The target was a C2 domain-containing protein from Pentapetalae, possibly just one domain of it: MAIGTLEVKLVNAKGLGGTDFLGGIDPYVLIQYKGQEHKSGVARNEGGSPVWNEKFTFRAEYPGSGDDFKIILKILDHDTFSADDFIGQTSIYVKDLLALGAENGMSELRPQKYSVVGDNLNYTGEILVGLTFTRKETEYDREEVGGWKQSEY

The starting design was an 80-residue helical minibinder: NRELRMFFEFIARMIEKSPDPQLLLQLLRSHKKMYKFQVREIFRELGGEEEKRELKEAYQQEGEEYRELERKVLAKIRSQ

Computed backbone of the complex, before any changes:
């Protein structure tokens, strides 16, 4: 079992809301993975084409428990005075990314587009997301490289 | 206000009768967006804290009514 850090790079989105309202939404993203959650900043006055350029980190395991290797990105429209409205979401499966990084120490998916789907089940834009998994060095790995090296001589 | 009440009543009746709940959702959300824009413009012009508080409370309550109607229309979409 490998333990490490899953980094999510939230770059931008386009076409959010599917309404073409000029300057009508202030979107932010909730990013969820294995009971962990991060919230992006609010992209104010950018409409349906927000830019965040934020990074978030999650604790990740491979193979771990369960079969759910899914990052959920929920996009909401911030409202200062009322409840925020749901715009749409996407899911990114990361099992292969984690498996590769568990074997090689690190793995990466450069930013790519994911379709955003609204609660009416229709496409409502796309979101640009990059992913990196870095395997954590274990105490055992450190002992093999550094600690026991003195005693091997 | 009375115009908004009439709109909510219209949407509520159309939920049962409309053959196109996706279009009804679009209408409801377009109306909501224009409403939010108008309220934000009024907030910018108000000078008094009491008037702002009253508008905020009305806005929150009316926002909940939009969301309730949205939930009903979405339920109809999912049943088709």
């Amino acid at each position: 079992m490998a333990i490490g850090t899953l980094e999510v790079k939230l770059v931008n989105a386009k076409g959010l809301g599917g309404t073409d309202f000029l300057g009508g939404i202030d979107p932010y993203v909730l990013i969820q993975y294995k009971g962990q959650e991060h919230k992006s900043g609010v992209a104010r006055n950018e409409g349906g084409s927000p830019v965040w350029n934020e990074k978030f980190t999650f604790r990740a395991e491979y193979p771990g428990s369960g079969d759910d290797f899914k990052i959920i990105l929920k996009i909401l429209d911030h409202d200062t005075f009322s409840a925020d409205d749901f715009i749409g979401q996407t899911s990114i499966y990361v099992k292969d990314l984690l498996a590769l990084g568990a074997e090689n120490g690190m793995s990466e998916l450069r930013p790519q587009k994911y379709s955003v789907v609204g609660d009416n089940l229709n496409y409502t834009g796309e979101i640009l997301v990059g992913l990196t998994f870095t395997r954590k060095e274990t105490e055992y790995d450190r002992e093999e490289v550094g600690g026991w090296k003195q005693s091997e001589y | 206000n009375r115009e908004l009440r009439m709109f909510f009543e219209f949407i509520a009746r159309m939920i049962e009768k409309s053959p196109d709940p996706q279009l009804l959702l679009q209408l409801l959300r377009s109306h909501k967006k224009m409403y939010k824009f108008q309220v934000r413009e009024i907030f910018r012009e108000l000078g008094g804290e009491e008037e702002k508080r009253e508008l905020k409370e009305a806005y929150q309550q009316e926002g909940e009514e939009y969301r309730e109607l949205e939930r009903k229309v979405l339920a109809k979409i999912r049943s088709q």

The site was mostly loops and distinctly acidic. On the target, Asp79 and Asp85 flanked an exposed stretch of Phe81, Ser82 and Ala83, while another loop presented Asp119 and Asn120. The binder faced these with its second and third helices. All structures and binding changes described here were computed, not observed in experiments.

## Round 1: binder positions 22 and 64

Swapping in leucine in place of both Gln22 and Glu64 was predicted to leave a much weaker binder. Gln22 had hydrogen-bonded to the target's Asn120, including its backbone, whereas Glu64 only grazed the target's Ala83. The variant could not be placed reliably. Leucine's side chain cannot form hydrogen bonds, so position 22 was the likelier cause.

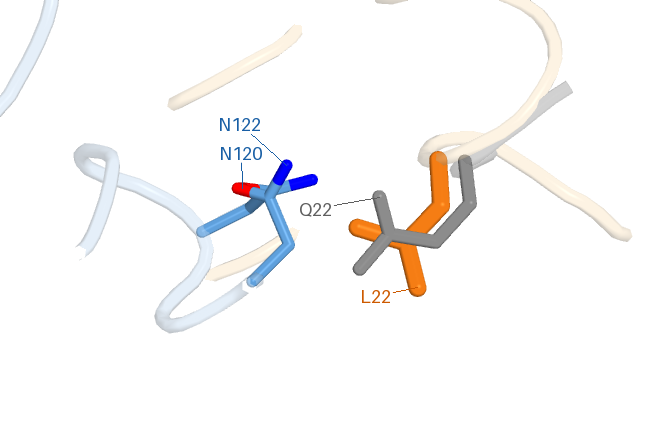
Leucine in place of binder Gln22 near Asn120 and Asn122, with the old side chain gray, the new one orange and target residues blue. Throughout, dashed lines are the polar contacts of just the one model drawn; the text goes by what most predictions agree on, which may be fewer bonds.

## Round 2: binder positions 22 and 78

According to the prediction, phenylalanine in place of Gln22 and asparagine in place of Arg78 made the binder far worse at holding the target. Again no trustworthy complex emerged. Arg78 had merely brushed the target's Asp119, so suspicion fell on trading the amide that met the target's Asn120 for a nonpolar ring.

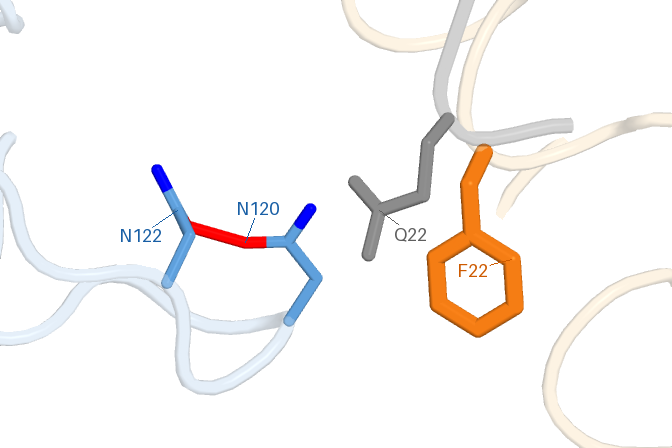
Phenylalanine in place of binder Gln22, with target Asn120 and Asn122.

## Round 3: binder positions 59 and 67

Arginine in place of Tyr59, with alanine in place of Arg67, seemed to hurt modelled binding badly. Tyr59 had hydrogen-bonded to the target's Asp79 and lain against Asp79, Phe81 and Ser82. Arg67 had rested on the target's Ala83 and formed a salt bridge with Asp85. Either loss could explain why the variant found no convincing pose.

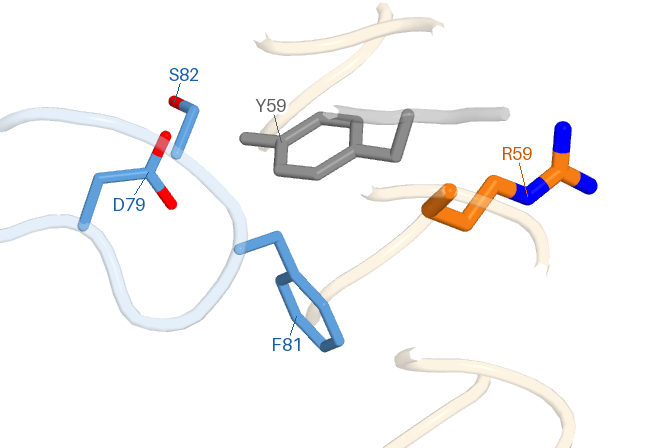
Arginine in place of binder Tyr59, with target Asp79, Phe81 and Ser82.

## Round 4: binder positions 64 and 67

With arginine in place of Glu64 and proline in place of Arg67, the binder was expected to grip the target far worse. Its placement was uncertain. Proline removed the charge that paired with the target's Asp85 and probably disturbed the helix, since it has no backbone amide hydrogen. An arginine one turn away evidently did not compensate.

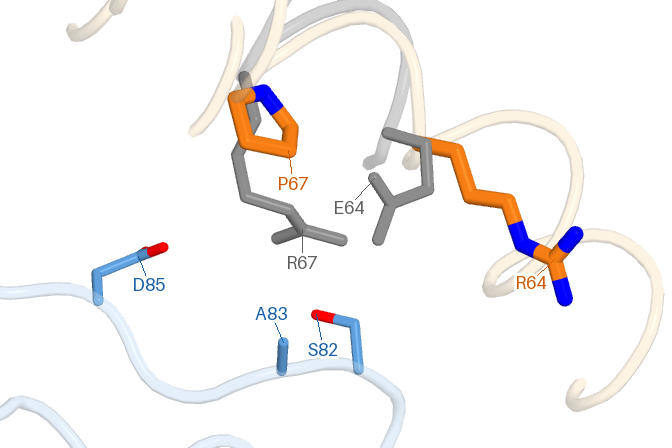
Arginine and proline in place of binder Glu64 and Arg67, with target Ser82, Ala83 and Asp85.

## Round 5: binder positions 67 and 74

Once lysine was introduced in place of Arg67 and tryptophan in place of Leu74, the design became a much weaker predicted binder. No dependable pose was found. Lysine kept the charge but lacked arginine's reach and flat guanidinium group for meeting the target's Asp85. Tryptophan may also have been too bulky where leucine had fitted against the target's Asp119 and Asn120.

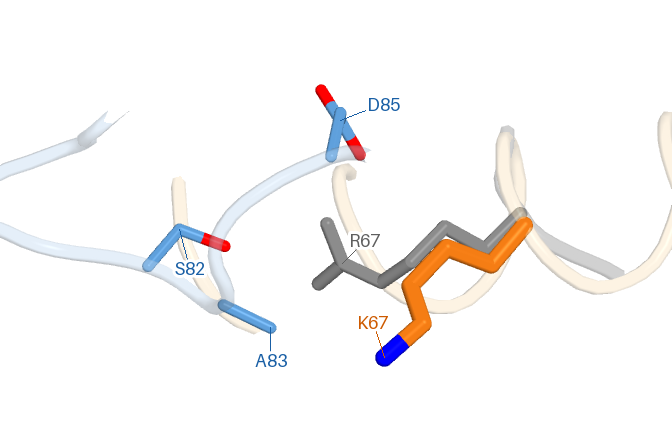
Lysine in place of binder Arg67, overlaid on the earlier design's pose, with target Ser82, Ala83 and Asp85.

## Round 6: binder positions 56 and 59

Swapping in glutamate in place of Lys56 and lysine in place of Tyr59 left a far weaker binder in the prediction. Both original residues had leaned on the target's Phe81, and the variant's position was unresolved. Losing the tyrosine ring and bringing negative charge toward an acidic site were both plausible causes.

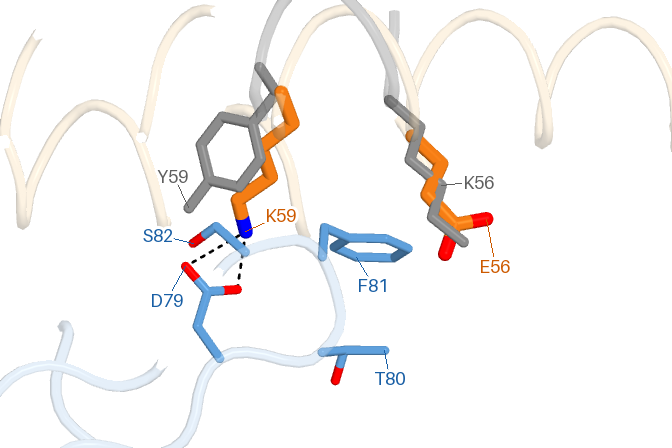
Glutamate and lysine in place of binder Lys56 and Tyr59, with target Asp79, Thr80, Phe81 and Ser82.

## Round 7: binder positions 64 and 77

According to the prediction, glutamine in place of Glu64 and phenylalanine in place of Ile77 made the binder much worse at holding the target. The old residues had only skimmed the target's Ala83 and Asn120, respectively, yet no credible complex formed. The contacts did not explain this, and the starting design remained the current lead.

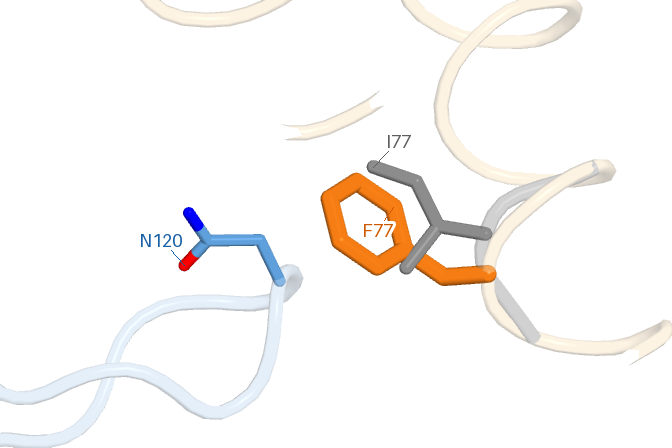
Phenylalanine in place of binder Ile77, with target Asn120.

## Round 8: binder positions 43 and 56

Histidine in place of Phe43, with isoleucine in place of Lys56, seemed to help modelled binding. Both positions lay against the target's Phe81 before and after. Isoleucine plausibly offered that ring a firmer nonpolar surface, while histidine kept a flat but more polar face. The binder's Lys36 also shifted, giving up salt bridges to the target's Asp79 and Asp85 for one to Asp77, a hydrogen bond to the His78 backbone and packing against Asp79. This variant became the current lead.

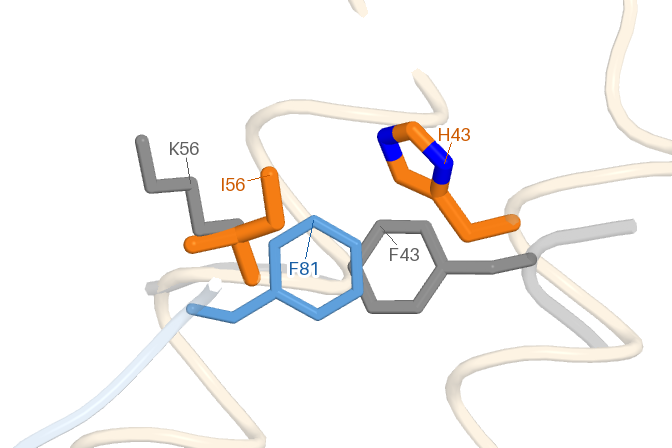
Histidine and isoleucine in place of binder Phe43 and Lys56, with target Phe81.

## Round 9: binder positions 63 and 72

With methionine in place of Gly63 and glutamate in place of Lys72, the binder was computed to grip the target better. Methionine reached the target's Ser82, where glycine had made no lasting contact, and it generally suits a helix better. Position 72 stayed out of contact, making methionine the likelier contributor, though it was not tested alone. The binder's Lys36 left the target's His78 backbone and recovered its salt bridges to Asp79 and Asp85. Both edits joined the current lead.

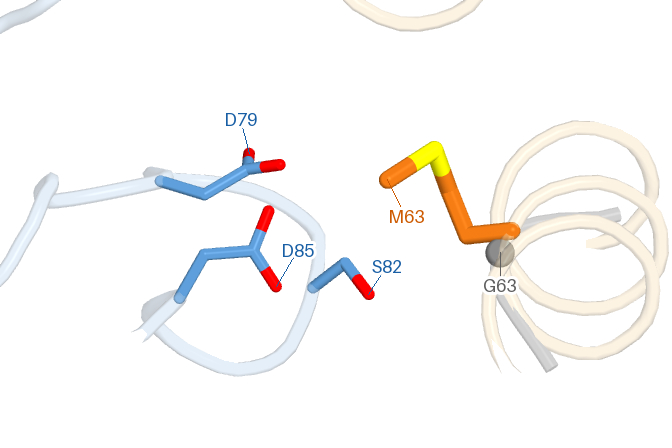
Methionine in place of binder Gly63, with target Asp79, Ser82 and Asp85.

## Round 10: binder positions 56 and 67

Once arginine was introduced in place of Ile56 and leucine in place of Arg67, the design became a far weaker predicted binder. Arg56 still lay against the target's Phe81. Leu67, however, kept none of arginine's contacts with the target: hydrogen bonds to Ser82 and the Ala83 backbone, packing on Ala83 and the Asp85 salt bridge. That was probably the main cost, though the binder's Lys36 also lost the target's Asp77.

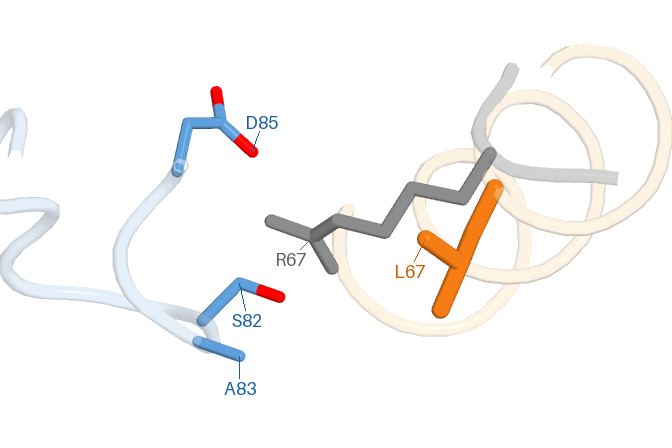
Leucine in place of binder Arg67, with target Ser82, Ala83 and Asp85.

## Round 11: binder positions 22, 37, 56 and 74

Swapping in lysine in place of Gln22, Phe37 and Leu74, and glutamate in place of Ile56, was predicted to leave a much weaker binder. Lys22 lost glutamine's hydrogen bonds to the target's Asn120 and Asn122, and Lys37 lost a glancing contact with the target's Leu22. Glu56 stayed on the target's Phe81. Lys74 exchanged packing against the target's Asp119 and Asn120 for a salt bridge to Asp119, while the binder's Leu25 came off Asn120 and its Arg67 lost the Asp85 bridge. The new charge pair apparently could not repay such scattered losses.

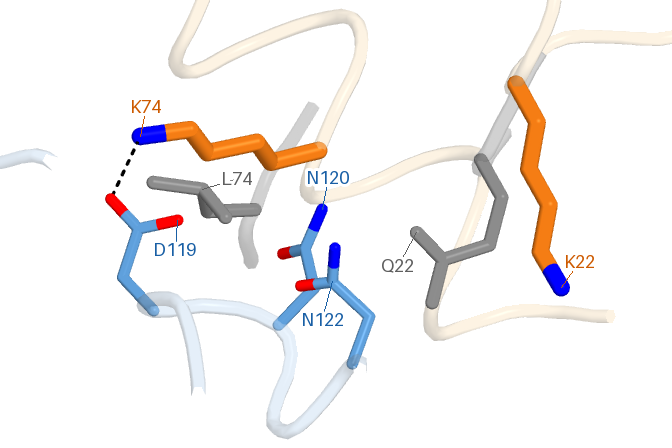
Lysine in place of binder Gln22 and Leu74, with target Asp119, Asn120 and Asn122.

## Round 12: binder positions 19, 33, 38 and 78

According to the prediction, alanine in place of Pro19, glutamine in place of Lys33, tyrosine in place of Gln38 and lysine in place of Arg78 together made the binder better at holding the target. Lys33 had hydrogen-bonded to the backbone of the target's Gly17. Glutamine instead bonded to the Gly24 backbone and settled against Phe21, and the binder's Gln26 gained a hydrogen bond to the target's Thr19. Ala19 and Tyr38 made no persistent contact, and Lys78 just grazed the target's Asp119. A closer fit to the loop around the target's Phe21 was the likeliest explanation. All four edits entered the current lead.

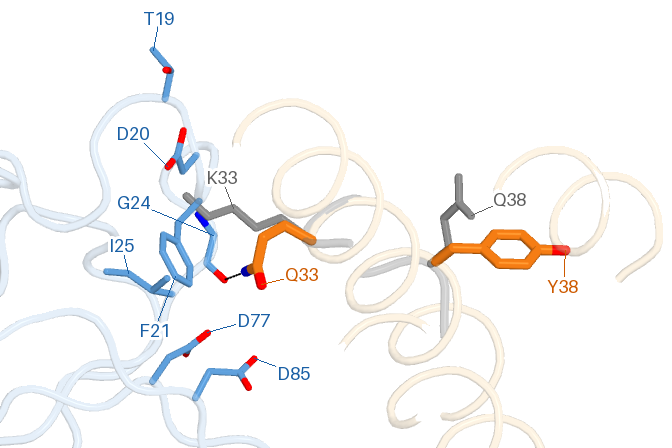
Glutamine and tyrosine in place of binder Lys33 and Gln38, with target residues including Thr19, Phe21 and Gly24.

## Round 13: binder positions 43 and 56

Phenylalanine in place of His43, with lysine in place of Ile56, seemed to hurt modelled binding. The restored residues still met the target's Phe81, but the binder's Gln26, Gln33 and Lys36 lost contacts with the target's Thr19, Phe21 and Asp85, respectively. This reversal of round 8 supported histidine and isoleucine as a pair, perhaps because they seated the whole binder better.

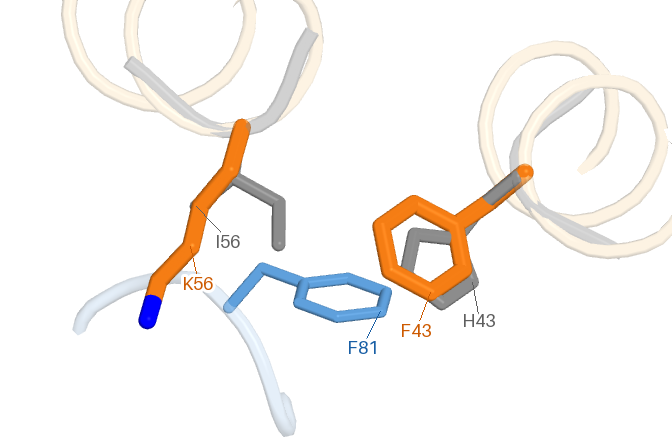
Phenylalanine and lysine in place of binder His43 and Ile56, with target Phe81.

## Round 14: binder positions 2, 11, 36 and 78

With glutamate in place of Arg2, leucine in place of Ile11, and arginine in place of both Lys36 and Lys78, the binder was expected to grip the target worse. Positions 2 and 11 stayed off the interface, and position 78 remained marginal. Lys36 had bridged the target's Asp77 and Asp85. Arginine kept Asp77 but traded Asp85 for the Gly24 backbone, suggesting that lysine fitted better between these carboxylates. The bond from binder Gln26 to target Thr19 also disappeared.

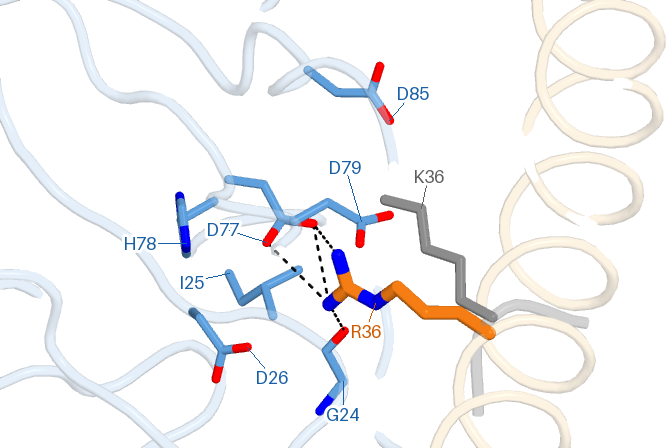
Arginine in place of binder Lys36, with target residues including Gly24, Asp77 and Asp85.

## Round 15: binder positions 26 and 36

Once glutamate was introduced in place of both Gln26 and Lys36, the design became a much weaker predicted binder. Gln26 had bonded to the target's Thr19 and rested on Asp20, while Lys36 had paired with the target's Asp77 and Asp85. Both edits put negative charge where aspartates lay close, so repulsion probably explained the lack of a reliable pose.

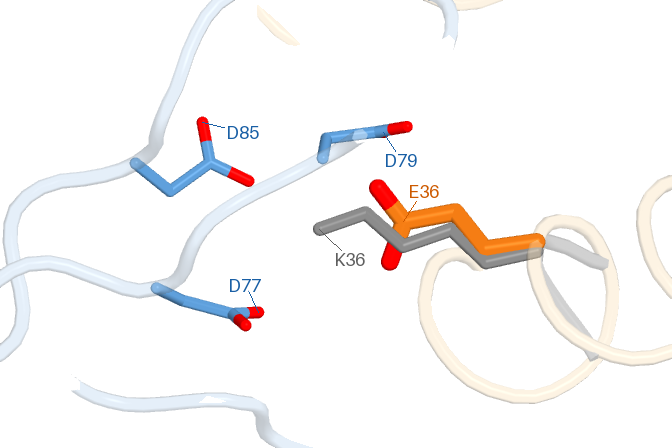
Glutamate in place of binder Lys36, overlaid on the earlier design's pose, with target Asp77, Asp79 and Asp85.

## Round 16: binder positions 29 and 74

Swapping in glutamine in place of Arg29 and methionine in place of Leu74 left a far weaker binder in the prediction. Arg29 had linked two target loops, lying against Asp20 and Phe21 while forming a salt bridge with Asp119. Glutamine kept none of this, and the binder's Gln26 again lost the target's Thr19. Methionine preserved leucine's packing on the target's Asp119 and Asn120, which pointed to the missing arginine.

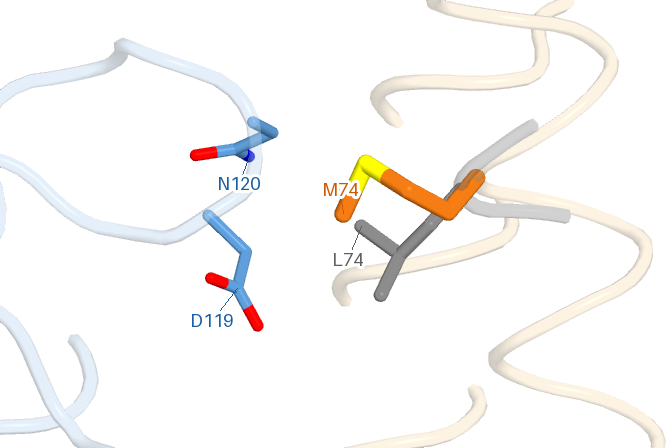
Methionine in place of binder Leu74, with target Asp119 and Asn120.

## What the target wanted

The best design was the one from round 12, carrying the edits of rounds 8, 9 and 12: NRELRMFFEFIARMIEKSADPQLLLQLLRSHKQMYKFYVREIHRELGGEEEKRELIEAYQQEMEEYRELEREVLAKIKSQ

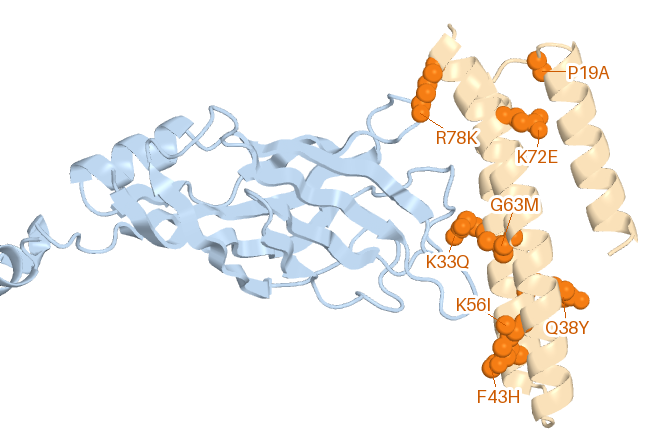
The whole final complex, with the target pale blue, the binder pale orange and side chains that differ from the start as orange spheres.

Its modelled interface was confident, and it was predicted to bind far better than the start. Since edits always came in groups, preferences at individual positions remained inferences.

The predictions favored positive side chains on the binder facing the target's aspartates: Arg29 at Asp119, Lys32 and Arg67 at Asp85, Lys36 between Asp77 and Asp85, and Arg40 at Asp26. They favored neutral amides along the target's loops, with binder Gln22 at Asn120 and Asn122, Gln26 at Thr19, and Gln33 at Phe21 and Gly24. Close packing completed the interface: the binder's His43, Ile56 and Tyr59 around the target's Phe81, its Met63 on Ser82, and its Leu25, Leu74 and Ile77 against Asn120.

The predictions argued against acidic residues facing the aspartates, against replacing the binder's Gln22, Arg29, Tyr59 or Arg67, and against bulky aromatics at binder positions 74 and 77. Shape appeared to matter alongside charge, since even variants exchanging lysine and arginine at binder positions 36 or 67 were predicted to bind less well.